The target is the small ribosomal subunit protein uS17 from an unclassified Acidobacteriota, possibly just one domain of it. In bacteria, uS17 helps build the small ribosomal subunit by binding its RNA.

Target sequence: MESTSKARRTTKIGIVVSDAMDKTVVVKVENLVKHKLYHRFVQRSRKFVAHDEGNGCKVGDKVQIVECRPLSKSKRFRVVRVIERAS

Where could a binder sit? The site considered here joins strand residues, among them Val17, Val26, Lys47, Val49 and Phe77, to loops around Asp19 to Asp22 and Ser74 to Arg76. It offers greasy patches, exposed backbone and a good deal of positive charge.

The binder is a nanobody, a single antibody domain that reaches its target mainly through three loops, CDR1, CDR2 and CDR3.

Starting binder sequence: EVQLVESGGGLVQAGGSLRLSCAASGFISNIFSDTWYRQAPGKEREWVAAIKGDGTIKYADSVKGRFTISRDNSKNTVYLQMNSLKPEDTAVYYCNVFELIGPNEVDEYWGQGTQVTVSS

Folding the sequences together gives this model.
């Protein structure tokens, strides 16, 4: 019965693997998923395009990205914070 | 499964030109970006030039005006035309492709690299 007004934006944590384009990063996210056919958990690595307005993310940084309004055809995530800088 | 093969590297004198090719062995239906990187001995890999699926192109300052990136979709091939080469351009050049596989999700492919050596 209850409808919550809390934001339902998907957030993900991952490692930046590309910062070659202006205000755009590619973030690698690892998840455990249950494989329906084999009935076991497998680790999956997925890569997402995210907007980096500050253009400050570097390859290797651990970042949090959040789903947002489409910023372009392929950018529906944006970087919200850098959790850990690469050494 | 898609594999990238770079070619066109070699030895050239300063001031010369080379054209690198990066051919995909499989079908790539939706290119997000094609990027050339290079890595000189003892240095970190650096970004050189990129072309997005929408045709947007960007170059690193060190190569702007000398290098031209282009794509031939009919051949699934990306080119890097390198003119006015300098000894500082000596490196292994790598091709990197991101393919869109969802609204905001990509797969990544790398080539094996091709050596470019520019002698003075």
């Amino acid at each position: 019965m209850e409808s919550t007004s809390k934001a339902r934006r998907t957030t993900k944590i991952g490692i930046v693997v590309s910062d070659a384009m202006d205000k755009t990063v590619v973030v690698k996210v690892e998840n455990l998923v249950k494989h329906k056919l084999y009935h076991r958990f497998v680790q999956r690595s997925r890569k997402f395009v995210a907007h980096d307005e500050g253009n400050g993310c570097k390859v290797g940084d651990k970042v949090q990205i959040v789903e947002c309004r489409p910023l372009s055809k392929s950018k529906r995530f944006r970087v919200v914070r850098v959790i850990e800088r690469a050494s | 499964e898609v594999q990238l093969v770079e070619s066109g590297g070699g030895l050239v004198q300063a001031g010369g030109s080379l054209r690198l090719s990066c051919a995909a062995s499989g079908f790539i239906s939706n290119i997000f970006s094609d990027t050339w990187y290079r890595q000189a001995p003892g240095k970190e890999r650096e970004w050189v030039a990129a072309i997005k699926g929408d045709g947007t192109i960007k170059y690193a300052d060190s190569v702007k005006g000398r290098f031209t990136i282009s794509r031939d979709n009919s051949k699934n091939t990306v080119y890097l035309q390198m003119n006015s080469l300098k000894p500082e351009d000596t490196a292994v050049y790598y091709c990197n492709v991101f393919e869109l596989i969802g609204p905001n999700e990509v797969d990544e492919y790398w080539g094996q690299g091709t050596q470019v050596t520019v002698s003075s």

Numbering simply runs along each chain as shown, not by an antibody scheme. Structures and outcomes alike are computed, not measured: a structure prediction model proposes each complex, and how it scores the interface decides each ranking. Every mutant is compared with the reference, the best design so far.

## K52Y with N104W

What happens when two large aromatics go in at once? K52Y changes a CDR2 lysine that touches the target's Met21. N104W changes a CDR3 asparagine that lies against Arg76 and Phe77 and whose backbone hydrogen-bonds to Val49's.

The mutant ranks worse, and the reference stays. The model settles on no reliable placement, so no new contacts can be read. The bulk of Trp104 may be hard to fit, but the pair cannot be separated.

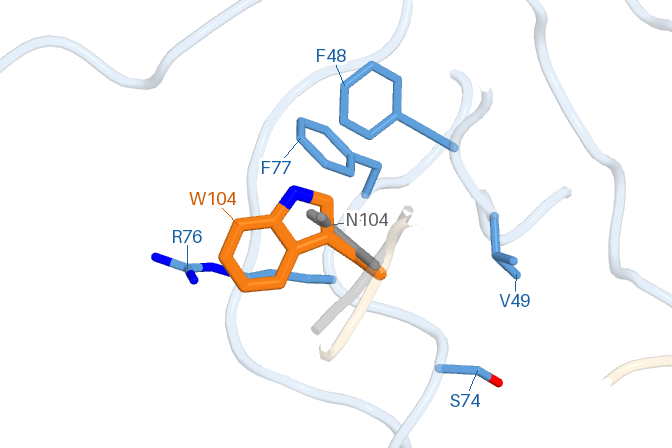
Close-up of N104W, old side chain gray and new one orange, with the target's Phe48, Val49, Ser74, Arg76 and Phe77 in blue. Each close-up shows one of several predicted models, with close polar atoms joined by dashes; the description keeps to bonds found in a majority of the models.

## L100Y with N104L

Would a different pair serve CDR3 better? L100Y replaces a leucine resting on the target's Ser74. N104L revisits the asparagine beside Arg76 and Phe77, this time with a mid-sized, nonpolar side chain.

This mutant ranks better and becomes the reference. Leu104 keeps the backbone bond to Val49 and adds Lys75 to its contacts, while Tyr100 only grazes Val49. Binder Phe32 also gains Val26. A nonpolar side chain beside Phe77 is a plausible help, though the credit belongs to the pair.

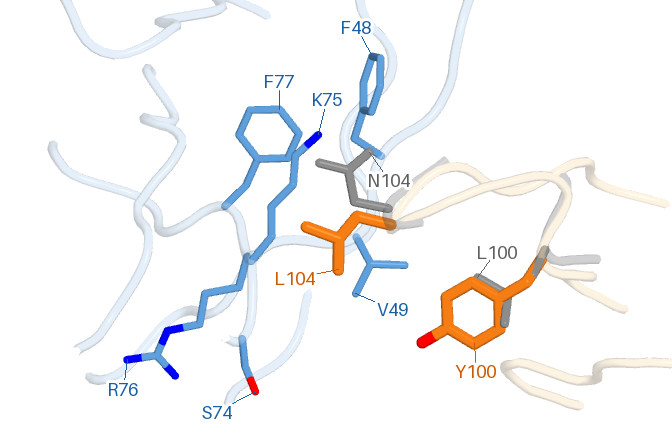
Close-up of N104L and L100Y, with the target's Phe48, Val49, Ser74, Lys75, Arg76 and Phe77.

## L104I with E105D

How much can two conservative replacements matter? L104I merely reshapes the side chain against Lys75, Arg76 and Phe77. E105D keeps the negative charge but shortens the side chain that touches Arg46 and Phe48 and forms a salt bridge with Arg46.

The mutant ranks far worse and is set aside. With no dependable pose, its contacts stay unknown. Perhaps the shorter Asp105 cannot reach Arg46 as well, but L104I changes at the same time.

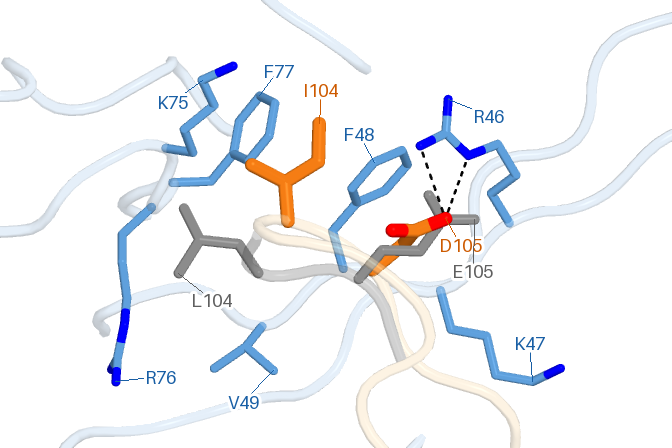
Close-up of L104I and E105D, with the target's Arg46, Lys47, Phe48, Val49, Lys75, Arg76 and Phe77.

## Y100W with L104I

What if L104I returns with another partner? Here it joins Y100W, which enlarges an aromatic that only grazes the target's Val49. Leu104 still touches Lys75, Arg76 and Phe77.

The modelled interaction is about as strong as before, so the reference stays. Trp100 now rests firmly on Val49. Ile104 keeps its backbone bond and trades Lys75 for Phe48, while Ser33 loses Met21. These gains and losses may offset one another. Since Ile104 is tolerated here, suspicion for the previous failure leans toward E105D, without proof.

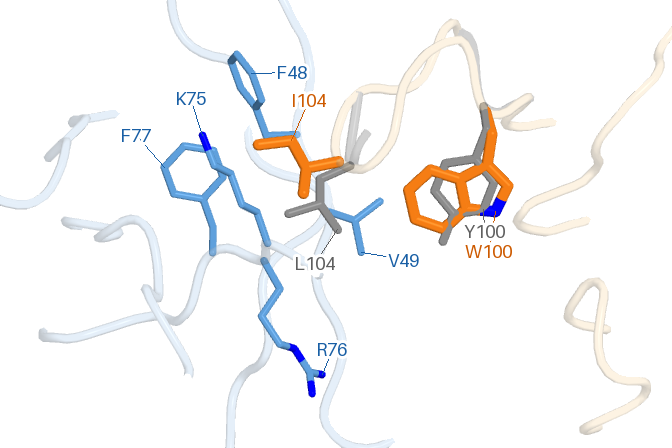
Close-up of L104I and Y100W, with the target's Phe48, Val49, Lys75, Arg76 and Phe77.

## S33Q with Y100N

Can polar side chains do the work? S33Q lengthens a small CDR1 residue that touches the target's Met21, and Y100N removes the aromatic near Val49.

The ranking hardly moves, and the reference is kept. Gln33 hydrogen-bonds to Ser18, whereas Asn100 finds no lasting partner. Lys58 picks up Met21 and Phe32 gives up Val26. Tyr100 had little contact to lose, which may be why its removal costs so little.

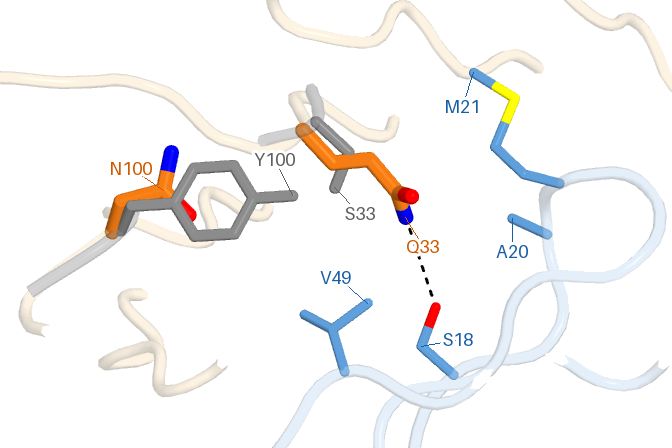
Close-up of S33Q and Y100N, with the target's Ser18, Ala20, Met21 and Val49.

## F32W with V106W

If nonpolar contact is useful, is more of it better? F32W enlarges a CDR1 side chain lying on the target's Thr24, Val26 and Val49. V106W greatly enlarges a CDR3 valine that touches Lys47 and Val49 and whose backbone bonds to Lys47's.

The mutant ranks far worse, leaving the reference in place. The model offers no trustworthy arrangement for either tryptophan. Excess size is the likeliest trouble, though which position suffers more remains open.

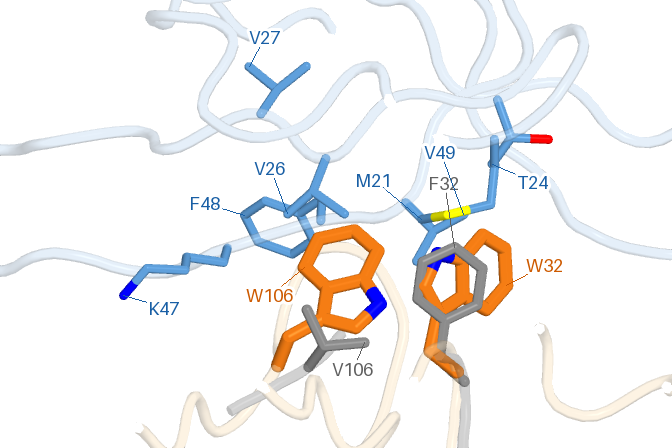
F32W and V106W laid onto the reference's pose, with the target's Met21, Thr24, Val26, Val27, Lys47, Phe48 and Val49.

## F98H with V106H

Does histidine suit this surface? F98H alters a CDR3 aromatic on the target's Ser18 and Val26, while V106H alters the valine on Lys47 and Val49.

Again the modelled interaction gets far weaker, and the reference holds. No confident contacts emerge. Both replacements put a more polar ring where a nonpolar side chain had met a target valine, a probable mismatch that the pairing keeps us from assigning to one site.

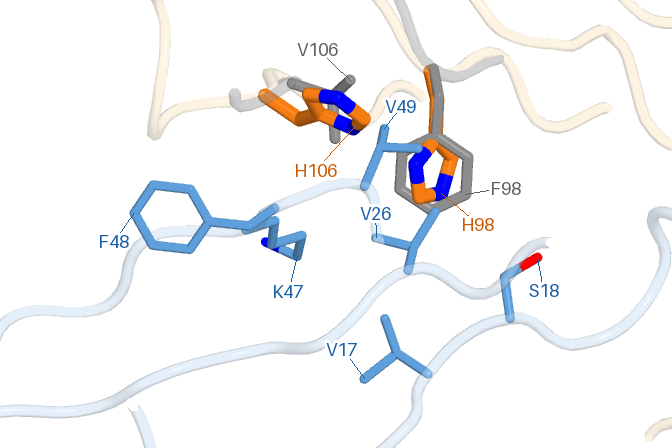
V106H and F98H laid onto the reference's pose, with the target's Val17, Ser18, Val26, Lys47, Phe48 and Val49.

## F98G with L104M

What if Phe98 loses its side chain altogether? F98G does that, removing what touches the target's Ser18 and Val26. L104M swaps one nonpolar side chain for another near Lys75, Arg76 and Phe77.

This mutant ranks far worse and goes no further. Its placement is too uncertain to read. Glycine has nothing with which to replace the lost aromatic contact, a likely cause, but Met104 is not cleared.

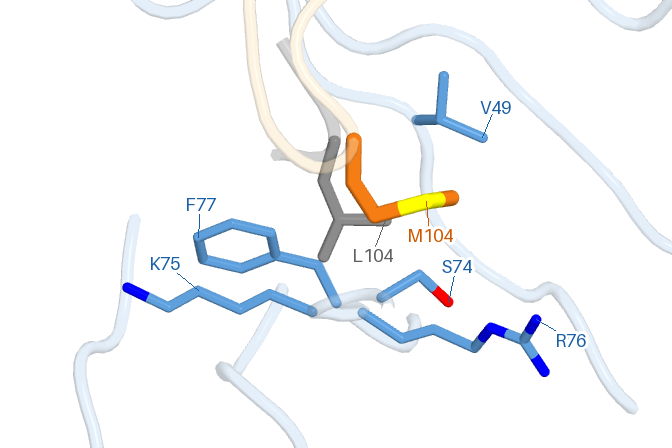
Close-up of L104M, with the target's Val49, Ser74, Lys75, Arg76 and Phe77.

## T35W with K58Y

Could aromatics at the edge recruit new surface? T35W changes a CDR1 threonine that scarcely meets the target's Ala20. K58Y changes a CDR2 lysine with only light contact to Ala20, Asp22 and Asn55.

The mutant ranks about level, so the reference remains. Yet the pose itself changes: Trp35 meets Glu53, Arg78 and Val80, and Tyr58 lies on Gly54 and Gly56. Large aromatics can make broad contacts, perhaps enough to favor another placement, but this one brings no predicted advantage.

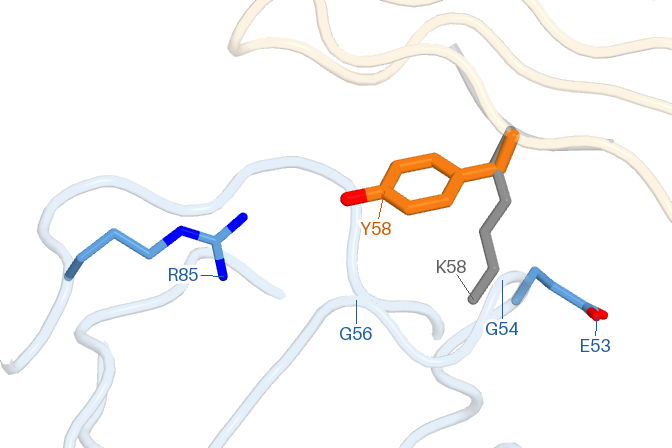
Close-up of K58Y, with the old binder laid onto the new pose and the target's Glu53, Gly54, Gly56 and Arg85.

## F32Q with K58N

Can Phe32 become polar? F32Q tests this where the side chain lies on the target's Thr24, Val26 and Val49. K58N also removes the positive charge near Asp22.

The mutant ranks far worse, and the reference survives. No clear pose supports either new residue. Polar Gln32 is probably a poor match for the two valines, although the lost charge at 58 could contribute.

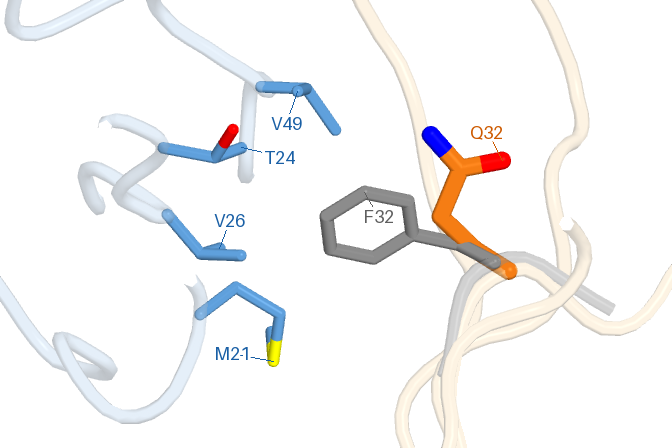
F32Q laid onto the reference's pose, with the target's Met21, Thr24, Val26 and Val49.

## S33Q with V106E

What does a negative charge do at position 106? V106E introduces one where valine touches the target's Lys47 and Val49. S33Q returns alongside it, replacing the serine on Met21.

The modelled interaction gets far weaker, so nothing carries forward. The contacts cannot be read with confidence. Gln33 was tolerated with a different partner, so V106E is the stronger suspect: a charged side chain suits Val49 poorly, even with Lys47 nearby.

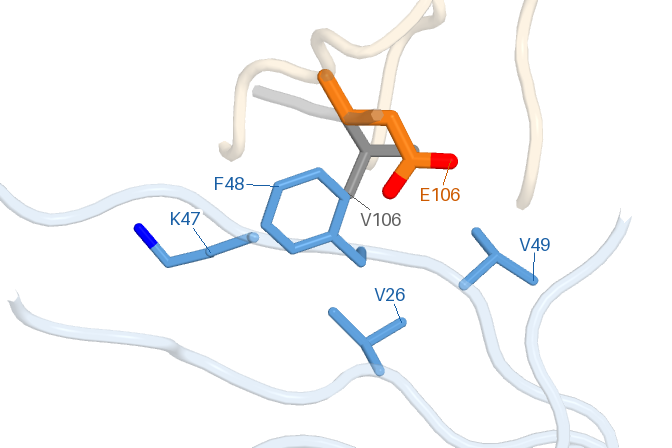
V106E laid onto the reference's pose, with the target's Val26, Lys47, Phe48 and Val49.

## F98L with L104N

Is any nonpolar side chain enough at 98? F98L keeps the grease but drops the aromatic ring on the target's Ser18 and Val26. L104N restores the starting residue beside Lys75, Arg76 and Phe77.

The mutant ranks far worse, and the reference stands. Neither residue gets a reliable position. Asn104 had a place in the starting design, so the smaller, nonaromatic Leu98 is the likelier problem, though not a proven one.

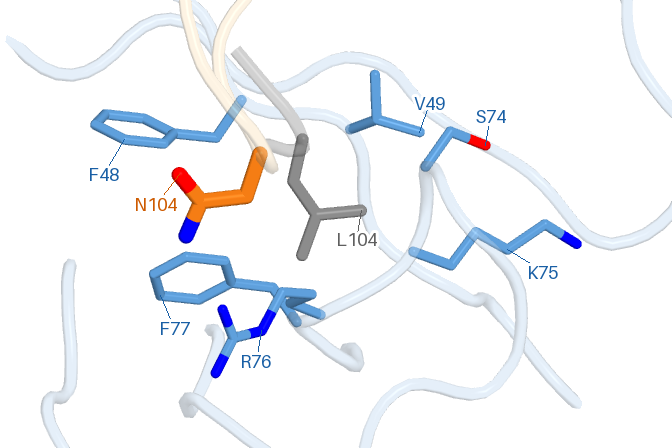
Close-up of L104N, with the target's Phe48, Val49, Ser74, Lys75, Arg76 and Phe77.

## F32L with L104S

What if both side chains shrink? F32L replaces the aromatic on the target's Thr24, Val26 and Val49 with a smaller nonpolar residue. L104S trims the side chain against Lys75, Arg76 and Phe77 and makes it polar.

This mutant ranks better and becomes the new reference. Leu32 now rests on Met21. Ser104 keeps the backbone bond to Val49 and touches only Phe77. Fewer contacts do not by themselves explain a gain; a smaller pair may simply fit more easily, and neither replacement can claim the credit.

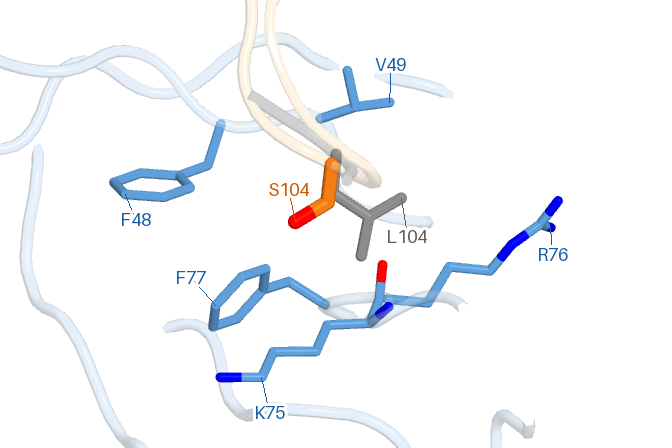
Close-up of L104S, with the target's Phe48, Val49, Lys75, Arg76 and Phe77.

## K58R with E108W

Can the edges of the interface do more? K58R keeps the positive charge on a side chain that only skims the target's Ala20, Met21 and Asp22. E108W gives up a negative charge beside Lys47 for a large aromatic.

The mutant ranks better and is carried forward as the reference. Arg58's side chain hydrogen-bonds to the backbone of Asp19, Ala20 and Met21. Trp108 covers Val17 as well as Lys47, Val106 gains Val26, and Asp107 forms a salt bridge with Lys47. Arginine's several polar groups and tryptophan's broad surface both plausibly help, as a pair.

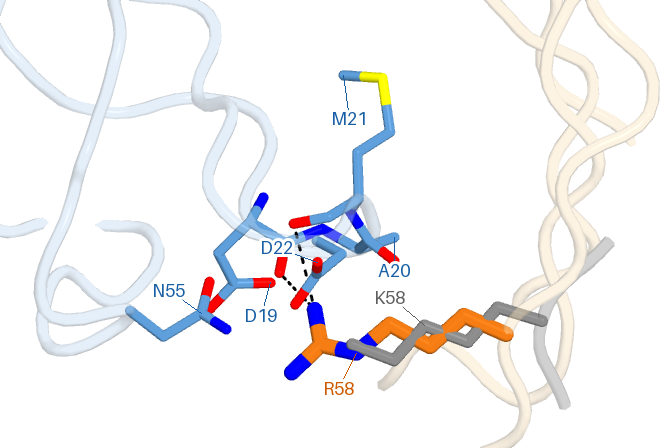
Close-up of K58R, with the target's Asp19, Ala20, Met21, Asp22 and Asn55.

## S33D with Y100F

How much is one hydroxyl worth? Y100F removes it from a tyrosine that, in this reference, both touches and hydrogen-bonds to the target's Ser74. S33D adds a negative charge beside Met21.

The mutant ranks worse, so the reference stays. Phe100 touches Ser74 and Val49 but has no hydroxyl to bond with. Asp33 still meets Met21, and Pro103 gains Arg76. The missing hydrogen bond is a reasonable explanation, though S33D may share the blame.

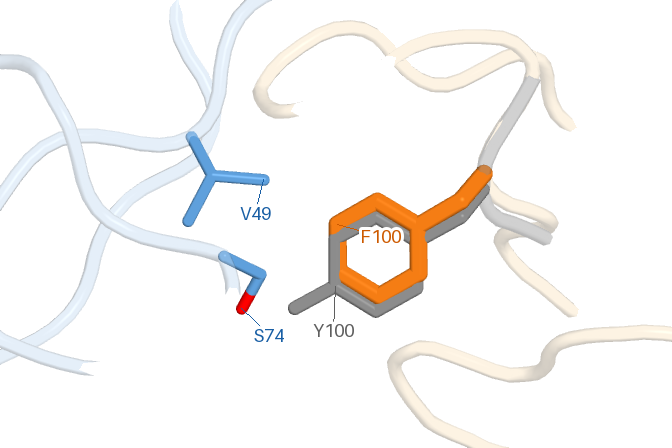
Close-up of Y100F, with the target's Val49 and Ser74.

## R58Y with D107Y

Can tyrosine replace charged residues? R58Y removes the side chain bonded to the backbone of the target's Asp19, Ala20 and Met21. D107Y removes the salt bridge to Lys47.

The modelled interaction becomes far weaker, and the reference is retained. No steady pose appears. Both replacements discard a charged group already engaged with the target, which probably hurts, but their shares are unknown.

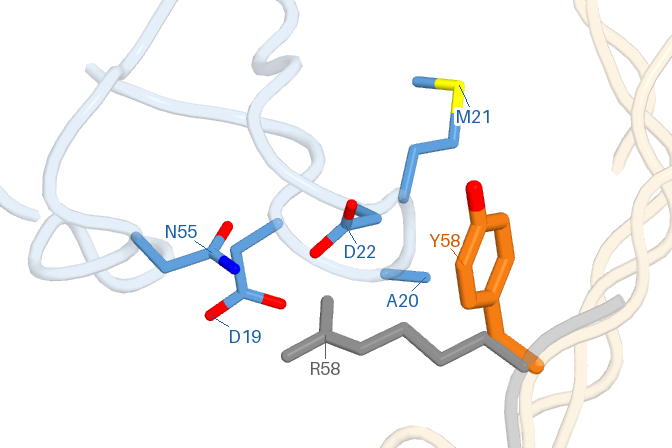
R58Y laid onto the reference's pose, with the target's Asp19, Ala20, Met21, Asp22 and Asn55.

## L32S with R58K

Is positive charge alone sufficient at 58? R58K keeps the charge but changes the group that bonds to the backbone of the target's Asp19, Ala20 and Met21. L32S makes the side chain on Met21 small and polar.

The mutant ranks far worse and is dropped. Lys58 only brushes Ala20, Asp22 and Asn55, and Ser32 barely reaches Val49. Ser104 gains Arg76, but Val106 loses Val26. The lost hydrogen bonds and nonpolar contact both look costly; the pair does not divide the cost.

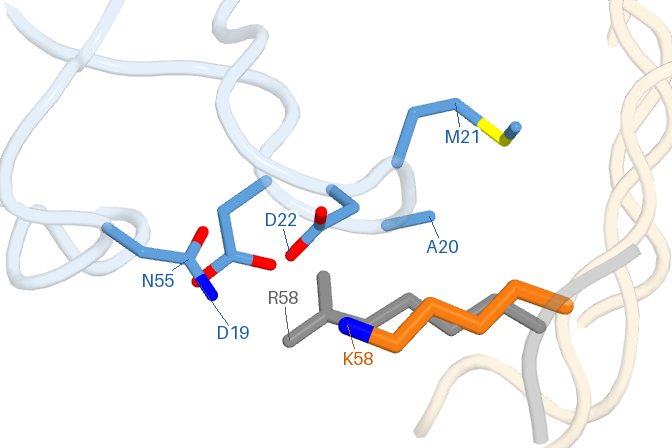
Close-up of R58K, with the target's Asp19, Ala20, Met21, Asp22 and Asn55.

## F98P with W108F

Which aromatics can be trimmed? F98P removes the ring on the target's Ser18 and Val26, while W108F installs a smaller ring over Val17 and Lys47.

The mutant ranks far worse, and the reference holds. Pro98 has no lasting contact. Phe108 keeps Val17 and Lys47 and even adds Val26. Elsewhere, Pro103 gains Arg76, Tyr100 trades its bond to Ser74 for contact with Val49, and Asp107 loses its salt bridge. The lost contact at 98 seems the likelier cause, since Phe108 remains well engaged.

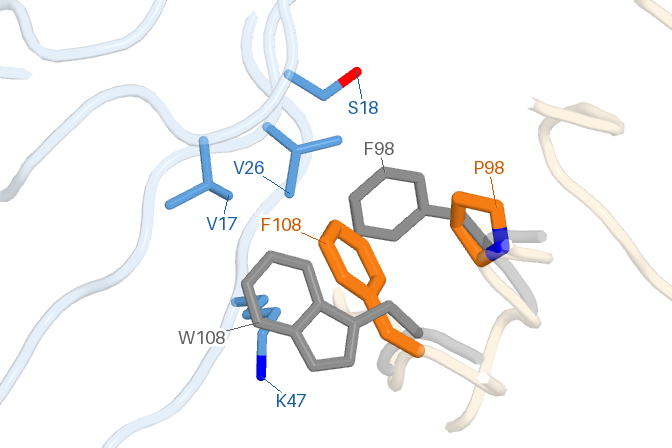
Close-up of W108F and F98P, with the target's Val17, Ser18, Val26 and Lys47.

## Where the design ends

The overall best is the mutant that introduced K58R and E108W, which also carries L100Y, F32L and serine at 104. It ranks far better than the starting design, with moderate confidence in its predicted interface.

Final binder sequence: EVQLVESGGGLVQAGGSLRLSCAASGFISNILSDTWYRQAPGKEREWVAAIKGDGTIRYADSVKGRFTISRDNSKNTVYLQMNSLKPEDTAVYYCNVFEYIGPSEVDWYWGQGTQVTVSS

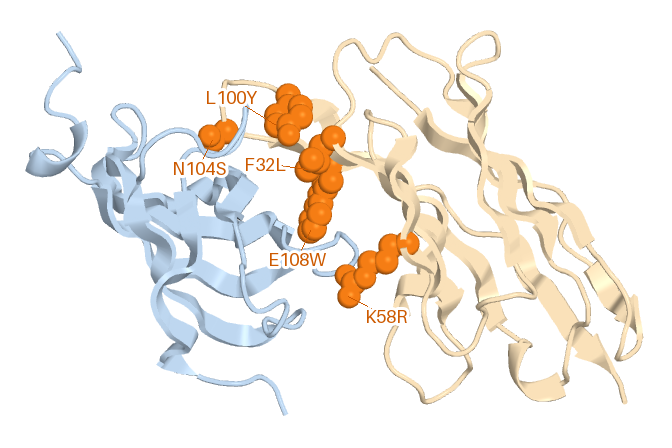
The whole final complex, target pale blue and binder pale orange, with the side chains that differ from the start as orange spheres.

## What this target wants from a binder

What do the predictions favor? Along the strands, they favor CDR3 with Phe98 on the target's Ser18 and Val26: His, Gly, Leu and Pro all accompany large losses, though always with a second replacement. Position 106 favors a compact nonpolar valine; Trp, His and Glu fare badly, again in pairs. Glu105 suits Arg46, and shortening it is risky, if not separately tested.

Position 104 is more forgiving. Its backbone bond to Val49 persists in every confidently modelled variant, with Ser in the best design and Leu or Ile workable earlier. Trp is unpromising; Met and Asn remain unclear because Phe98 changed with them.

Near Met21, the predictions favor a mid-sized nonpolar residue at 32, with Trp, Gln and Ser all in failed pairs. At 58 they favor arginine, which reaches the backbone of Asp19 to Met21 as lysine does not. Tyr58 was tolerated only in a different pose, before arginine arrived.

At the edges, Tyr100 can bond to Ser74, Asp107 can pair with Lys47, and a broad aromatic at 108 can cover Val17 and Lys47. Position 33 accepts serine and, once, glutamine. The things to avoid are oversized side chains at 32 and 106, polar ones facing the valines, and the loss of charged groups that already have partners.